# Tuning a minibinder against TrmO

The target is tRNA (N6-threonylcarbamoyladenosine(37)-N6)-methyltransferase TrmO, possibly a single domain of it: MILHPIGIVRNSVQEPFLIAGKDGISAREGPETSRNRARSSREAASEIIIDKNRIALLDGIEGYSHITVLYWGHRVPEESRLVDRVHPMGRTEIPKTGIFSTCSPARPNPVLTTVVRLHALRENVLEVTGLDAVDGSPVIDIKPYVPSHYPKETIRVPAWMEGLMNELGER

The starting design is a 73-residue minibinder: QNIKEDPDAYADIMQLASEFAYEKKGKGTFEEFKKYVYEKAEFDPDEFDKESLEKALKKFFETMRDFYLAQNR

Computed backbone of the complex, before any changes:
Amino acid sequence: MILHPIGIVRNSVQEPFLIAGKDGISAREGPETSRNRARSSREAASEIIIDKNRIALLDGIEGYSHITVLYWGHRVPEESRLVDRVHPMGRTEIPKTGIFSTCSPARPNPVLTTVVRLHALRENVLEVTGLDAVDGSPVIDIKPYVPSHYPKETIRVPAWMEGLMNELGER
Amino acid sequence: QNIKEDPDAYADIMQLASEFAYEKKGKGTFEEFKKYVYEKAEFDPDEFDKESLEKALKKFFETMRDFYLAQNR
């Protein structure tokens, strides 16, 4: 199975927030700086430049304030894709957890997803905020964010995930 | 003219890099890719600053080659 990118990310972000390596994932900086970066990331502007031969696929997209971007973590080293378990966010006080129970970019296929705010469409360029991809990331797909497609009941996560959400201001 | 300020040309380079990577099965060279761009681009490469164009060409060549190879291991 071969995926073809439908676009590419353009922004000023040259390095990933999380560093993927042979021993798992680590944050580039400490918790306080990570909280500031998470806050900055939610406000960061990016462009998604769409293949000009596929502009018709964008018809109607401006009716949505938010879209989901699927992109490839192209900076994840090949050896990091073989890691089965990591300390989430590189936090050794959190027990090693299987990759599928985390949002780690170091995974068998670094397909990453982010819900972003859509500000404008100008020809083949989507102007968004909140995209956590580095510059040059291949975009695999785009979908509208539709709240009714997600569960409305109370959502349970592990205690370590609740802790991280509170620490990063992601309540 | 800086190539990254022309979204249409920038997207064309990405598409050409993807096509080239798939056609060459990830084994093509950057010099071959540059020739491919000069033969197929819908924009005129000579209208852009040569340094900015070469940087963009190399970035897309490597990104799309690596993306192809990552899917075919």

The site covers the target's N-terminal stretch and neighboring strands and loops. It offers nonpolar surface at Leu3, Pro5, Ile8, Ile49, Trp72 and Pro138, alongside charges at Arg10, Asp51, Lys52 and Asp135. The binder meets it with helices 1 and 3 and several loop residues.

All structures and outcomes here are computed rather than measured, with each change's effect inferred from a prediction of the interface. Each trial modifies the working design, the best one so far.

## 1. E5D and Q71V

Together, E5D and Q71V are expected to make little difference, so the working design stands. In the binder's opening loop, Asp5 only grazes target Arg10. On helix 3, Gln71 lies against target Ile2 and Leu3 and hydrogen-bonds to the Leu3 backbone. Valine's side chain cannot make that bond and hardly reaches the surface, which suggests the bond is dispensable.

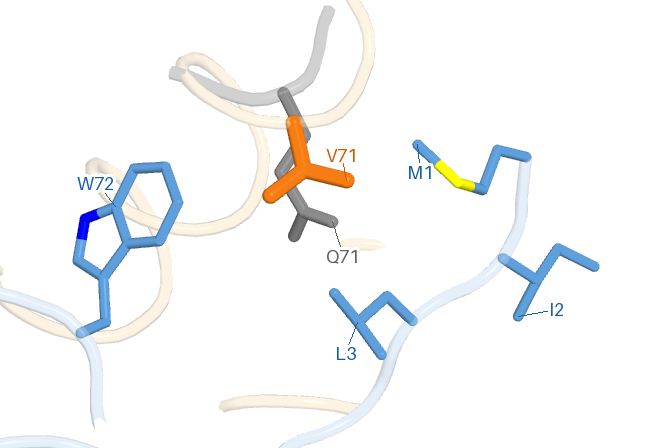
Q71V is shown with the old side chain in gray, the new one in orange, and target Met1, Ile2, Leu3 and Trp72 in blue. The close-ups each come from a single predicted structure, whose polar contacts are dashed; the text counts only contacts that most of the models share.

## 2. P7M and Q71Y

P7M with Q71Y is expected to hurt, and neither is kept. Binder Pro7, early in helix 1, rests on target Val125. Methionine replaces its rigid ring with a flexible chain, while tyrosine adds bulk where Gln71 meets target Leu3. The altered binder cannot be placed reliably, so contacts cannot explain the loss.

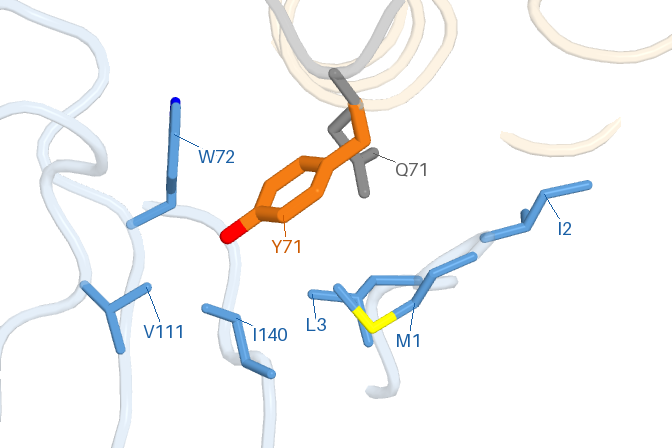
Q71Y is shown near target Ile2, Leu3 and Trp72.

## 3. D12W and F67I

The pair D12W and F67I is expected to hurt and is dropped. The first change removes helix 1's salt bridge to target Lys52. The second takes away a helix 3 ring that spans target Leu3, Pro5 and Trp72. Either loss could matter, but the new binding geometry is too uncertain to tell.

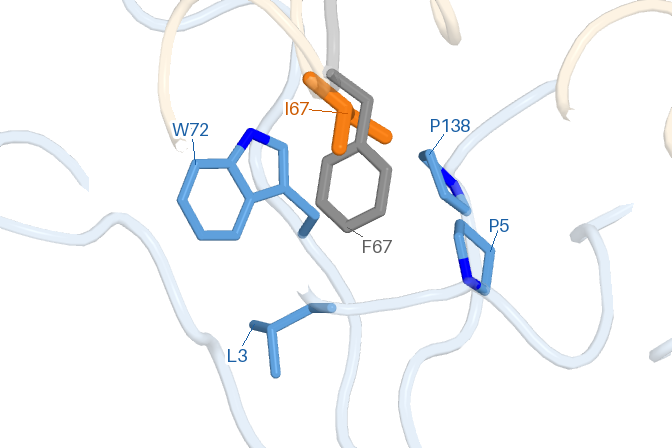
F67I is shown among target Leu3, Pro5, Trp72 and Pro138.

## 4. F67V and Q71M

Combining F67V and Q71M is expected to hurt badly, leaving the starting design in place. Both original side chains touch target Leu3, and again no dependable arrangement emerges. Two setbacks involving smaller residues at binder position 67 suggest that this patch favors phenylalanine's broad ring, although neither trial isolates it.

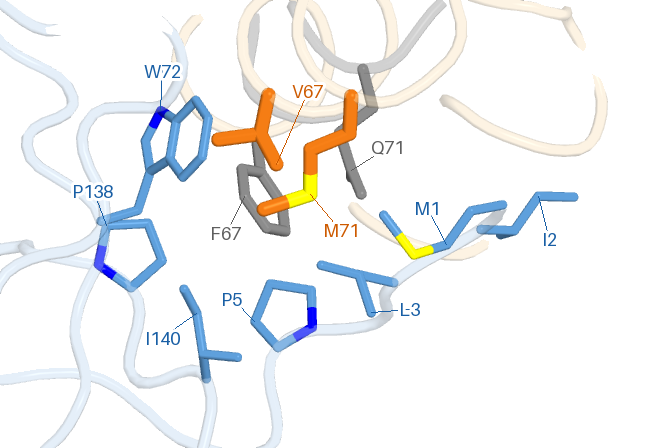
F67V and Q71M appear with target Ile2, Leu3, Pro5 and Trp72.

## 5. A11V and T63I

A11V and T63I are expected to help, and both enter the working design. On helix 1, Ala11 only skims the target, whereas valine reaches target Ile8, Ile49 and Asp51. On helix 3, Ile63 keeps threonine's contact with target Pro138 and adds His74. The extra nonpolar volume plausibly fills spare room, outweighing some lost packing elsewhere on helix 1, but the credit belongs to the pair.

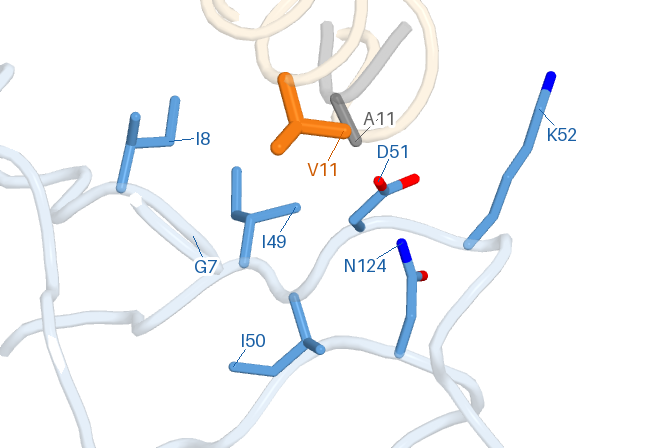
A11V is shown beside target Ile8, Ile49 and Asp51.

## 6. K4R and Q15M

Adding K4R and Q15M is expected to help, so both carry forward. Binder Arg4 repeats lysine's interactions: packing and a backbone hydrogen bond with target Arg10, a hydrogen bond to the Asn11 backbone, and a salt bridge to Asp135. On helix 1, Met15 stays against target Asp51 but gives up glutamine's bond to the Pro5 backbone. Binder Asp8 newly meets target Lys52, yet the contacts offer no clear reason for the gain.

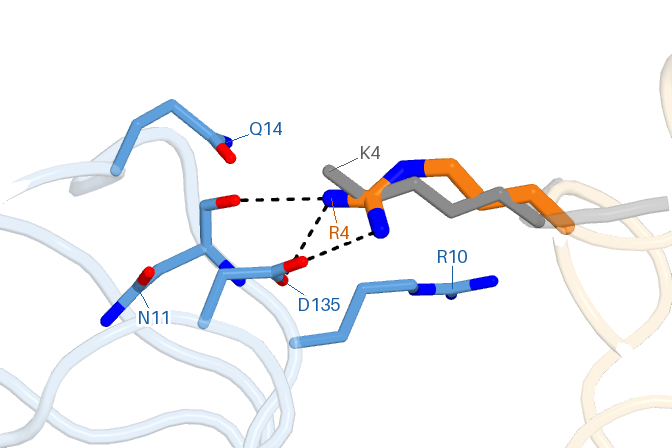
K4R appears with target Arg10, Asn11, Gln14 and Asp135.

## 7. D8N and Q71L

Made together, D8N and Q71L are expected to help and are adopted. On helix 1, Asn8 still touches target Lys52 and hydrogen-bonds to Asn124, without placing a negative charge near Glu123. Binder Leu71 gives up glutamine's hydrogen bond and its contact with target Ile2, but remains against Leu3. Reduced repulsion or a better nonpolar match could explain the result, as could new hydrogen bonds from binder Ser18 and Tyr22 to target His4 and Met1.

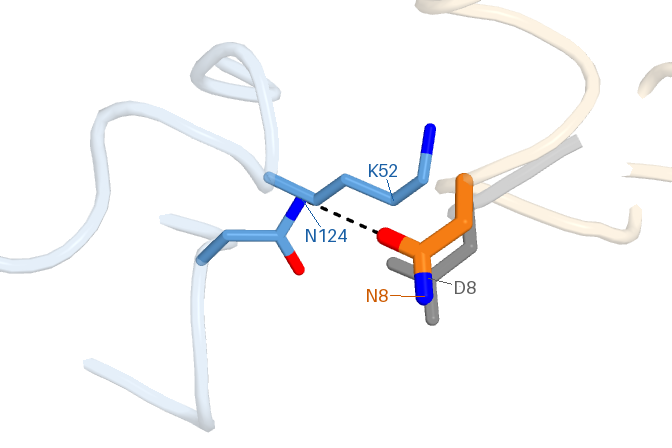
D8N is shown next to target Lys52 and Asn124.

## 8. M14F and K59M

The expected effect of M14F with K59M is about neutral, and the working design is unchanged. On helix 1, Phe14 covers the same target residues as methionine: Pro5, Gly7, Ile8 and Pro138. On helix 3, uncharged Met59 loses the salt bridge to target Asp135. Both changes may be minor, or a gain may cancel a loss.

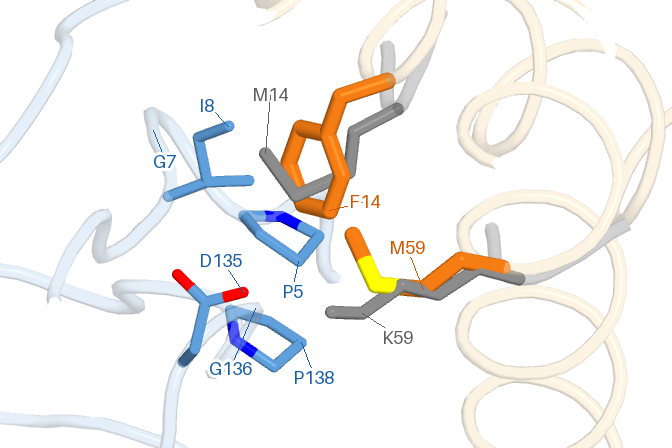
M14F and K59M appear with target Pro5, Ile8, Asp135 and Pro138.

## 9. E5D and L71Q

E5D and the reversal L71Q are expected to hurt, so both are discarded. Binder residue 5 stays at the fringe of target Arg10. Binder Gln71 recovers its bond to the target's Leu3 backbone, but binder Tyr22 and Asn72 lose theirs to Met1. Since position 5 does so little, a preference for leucine at 71 is the likelier explanation. Restoring a hydrogen bond need not improve an interface.

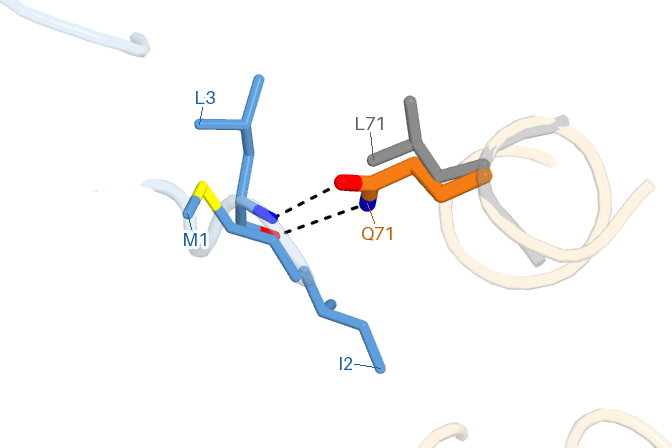
L71Q is shown beside target Met1, Ile2 and Leu3.

## 10. R4Y, V11E, I63T and A70S

The set R4Y, V11E, I63T and A70S is expected to hurt severely and is rejected. Binder Tyr4 retains only the backbone bond to target Arg10. Binder Glu11 gains a salt bridge to target Lys52, but leaves Gly7 and Ile8 and puts its charge beside the acidic Asp51.

On helix 3, Thr63 keeps the same packing partners, while Ser70 stays on target Trp72 and adds hydrogen bonds to Arg81. Positions 4 and 11 therefore look the more probable causes, though neither is tested alone.

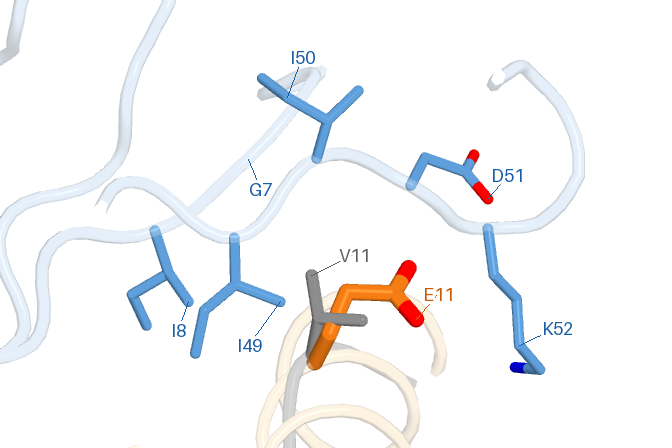
V11E appears among target Ile8, Ile49, Asp51 and Lys52.

## 11. Y10K and R73M

Y10K plus R73M is expected to hurt greatly, and the working design stays. On helix 1, Tyr10 lies against target Ile8 and Arg10, whereas lysine merely brushes Asp135. Binder Arg4 also loses its hold on target Arg10 and Asn11, so the ring may support that part of the interface. At the binder's C-terminus, Met73 removes a like charge near target Arg81 but finds no lasting contact.

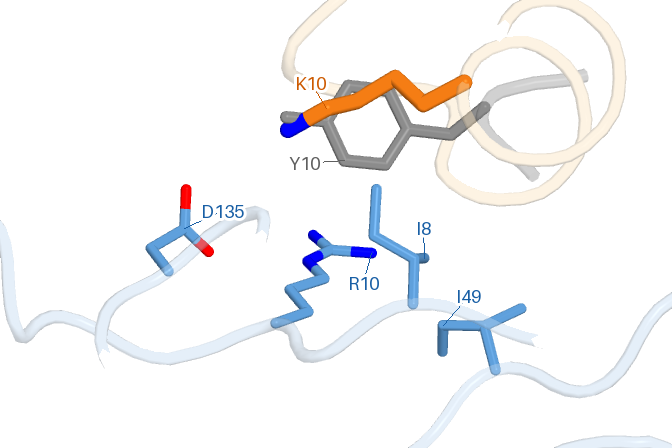
Y10K is shown with target Ile8, Arg10, Ile49 and Asp135.

## 12. V11A and A70Q

Pairing V11A with A70Q is expected to hurt considerably, and neither survives. Binder Ala11 loses valine's close fit against target Gly7, Ile8, Ile49 and Asp51. Binder Gln70 adds hydrogen bonds to target Trp72 and Arg81 without rescuing the design. This fits a preference for valine at 11, with the caveat that both trials replacing it also change position 70.

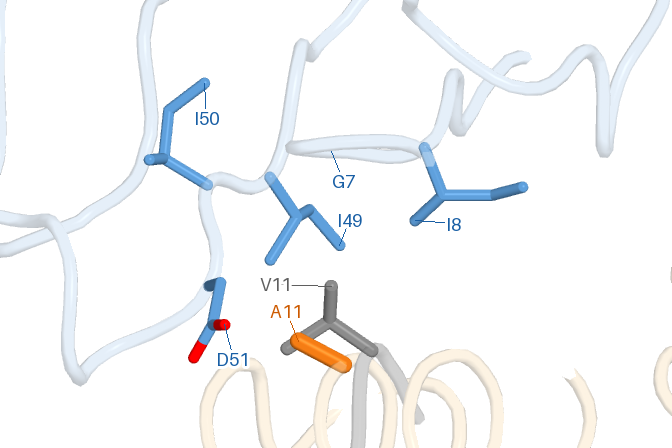
V11A appears beside target Gly7, Ile8, Ile49 and Asp51.

## 13. N8D, M14F, E42D and M64L

As a group, N8D, M14F, E42D and M64L are expected to help, and all join the working design. Their partners hardly change. Binder Phe14 covers methionine's patch, loop residue Asp42 preserves the salt bridge to target Lys52, and Leu64 on helix 3 stays on target Pro5. Binder Asp8 even restores the like charge near target Glu123, so avoiding it is evidently not essential.

Elsewhere, binder Asp12, Ile63 and Phe67 gain packing against target Lys52, Gly136 and Pro5, respectively. A better overall fit is plausible, but no single change can claim it.

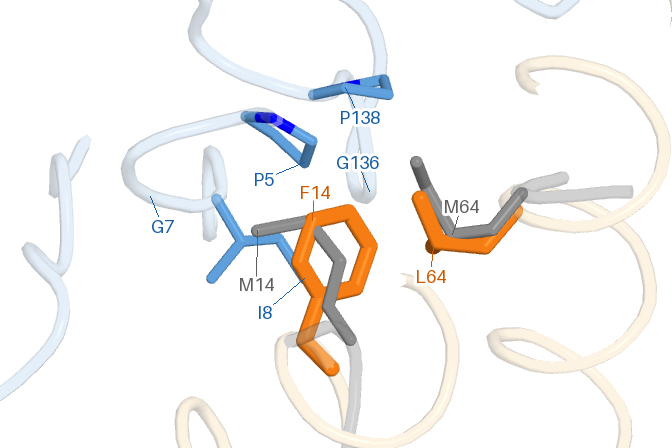
M14F and M64L are shown with target Pro5, Gly7, Ile8 and Pro138.

## 14. D6K and K59H

D6K and K59H are expected to hurt and are set aside. Binder loop residue 6 makes only glancing contact with target Arg10 in either form. Binder His59, shorter than lysine and usually uncharged, loses the salt bridge to target Asp135. That may contribute, although trial 8 loses the same bridge at no net cost. The new positive charge near target Arg10 could also matter.

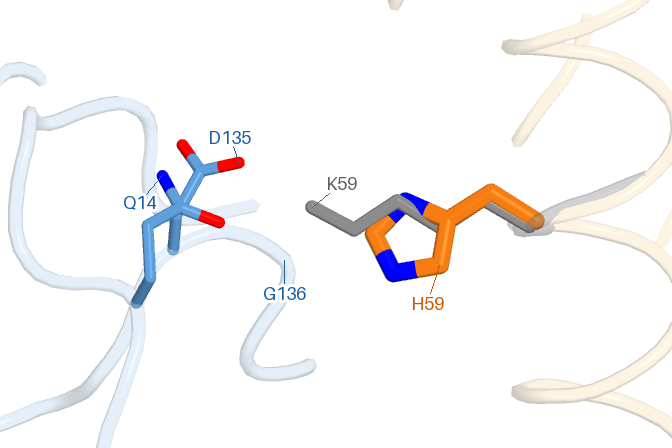
K59H appears near target Gln14, Asp135 and Gly136.

## 15. P7I and F14H

Introducing P7I and F14H is expected to hurt sharply, so neither is retained. Binder Ile7 keeps proline's contacts with target Ile49 and Val125. Binder His14 gains a hydrogen bond to target Asp51 but leaves Pro138, and binder Asp8, Val11 and Asp12 lose interactions too. A polar ring may suit this largely nonpolar patch poorly, or removing proline may disturb the start of helix 1.

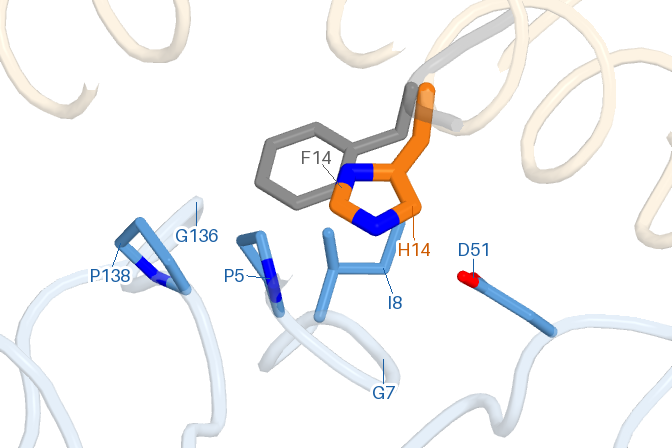
F14H is shown among target Pro5, Ile8, Asp51 and Pro138.

## The final design

The best design comes from trial 13 and carries K4R, A11V, M14F, Q15M, E42D, T63I, M64L and Q71L. Its interface is predicted with confidence and is expected to be far better than the starting one.

Final sequence: QNIREDPDAYVDIFMLASEFAYEKKGKGTFEEFKKYVYEKADFDPDEFDKESLEKALKKFFEILRDFYLALNR

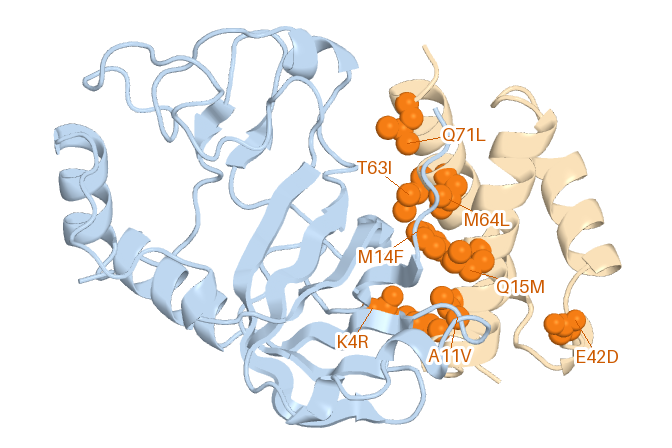
The final complex shows the target in pale blue and the binder in pale orange, with side chains that differ from the start as orange spheres.

## What TrmO wants from a binder

The predictions favor a closely fitted nonpolar center, though every preference is inferred from combined changes. On helix 1, that means valine at 11 against target Ile8 and Ile49, and phenylalanine or methionine at 14 across target Pro5, Ile8 and Pro138. On helix 3, it means isoleucine at 63 by target Pro138, with phenylalanine at 67 and leucine at 71 by target Leu3 and Trp72.

Around that center, the favored designs keep tyrosine at 10 against target Arg10, positive residues at 4 and, less certainly, 59 for target Asp135, and acidic residues at 12 and 42 for target Lys52.

The predictions argue against shrinking binder residues 11 or 67, placing charge at 10 or 11, or putting a polar ring at 14. Extra hydrogen bonds and salt bridges do not appear to repay lost nonpolar packing at this site.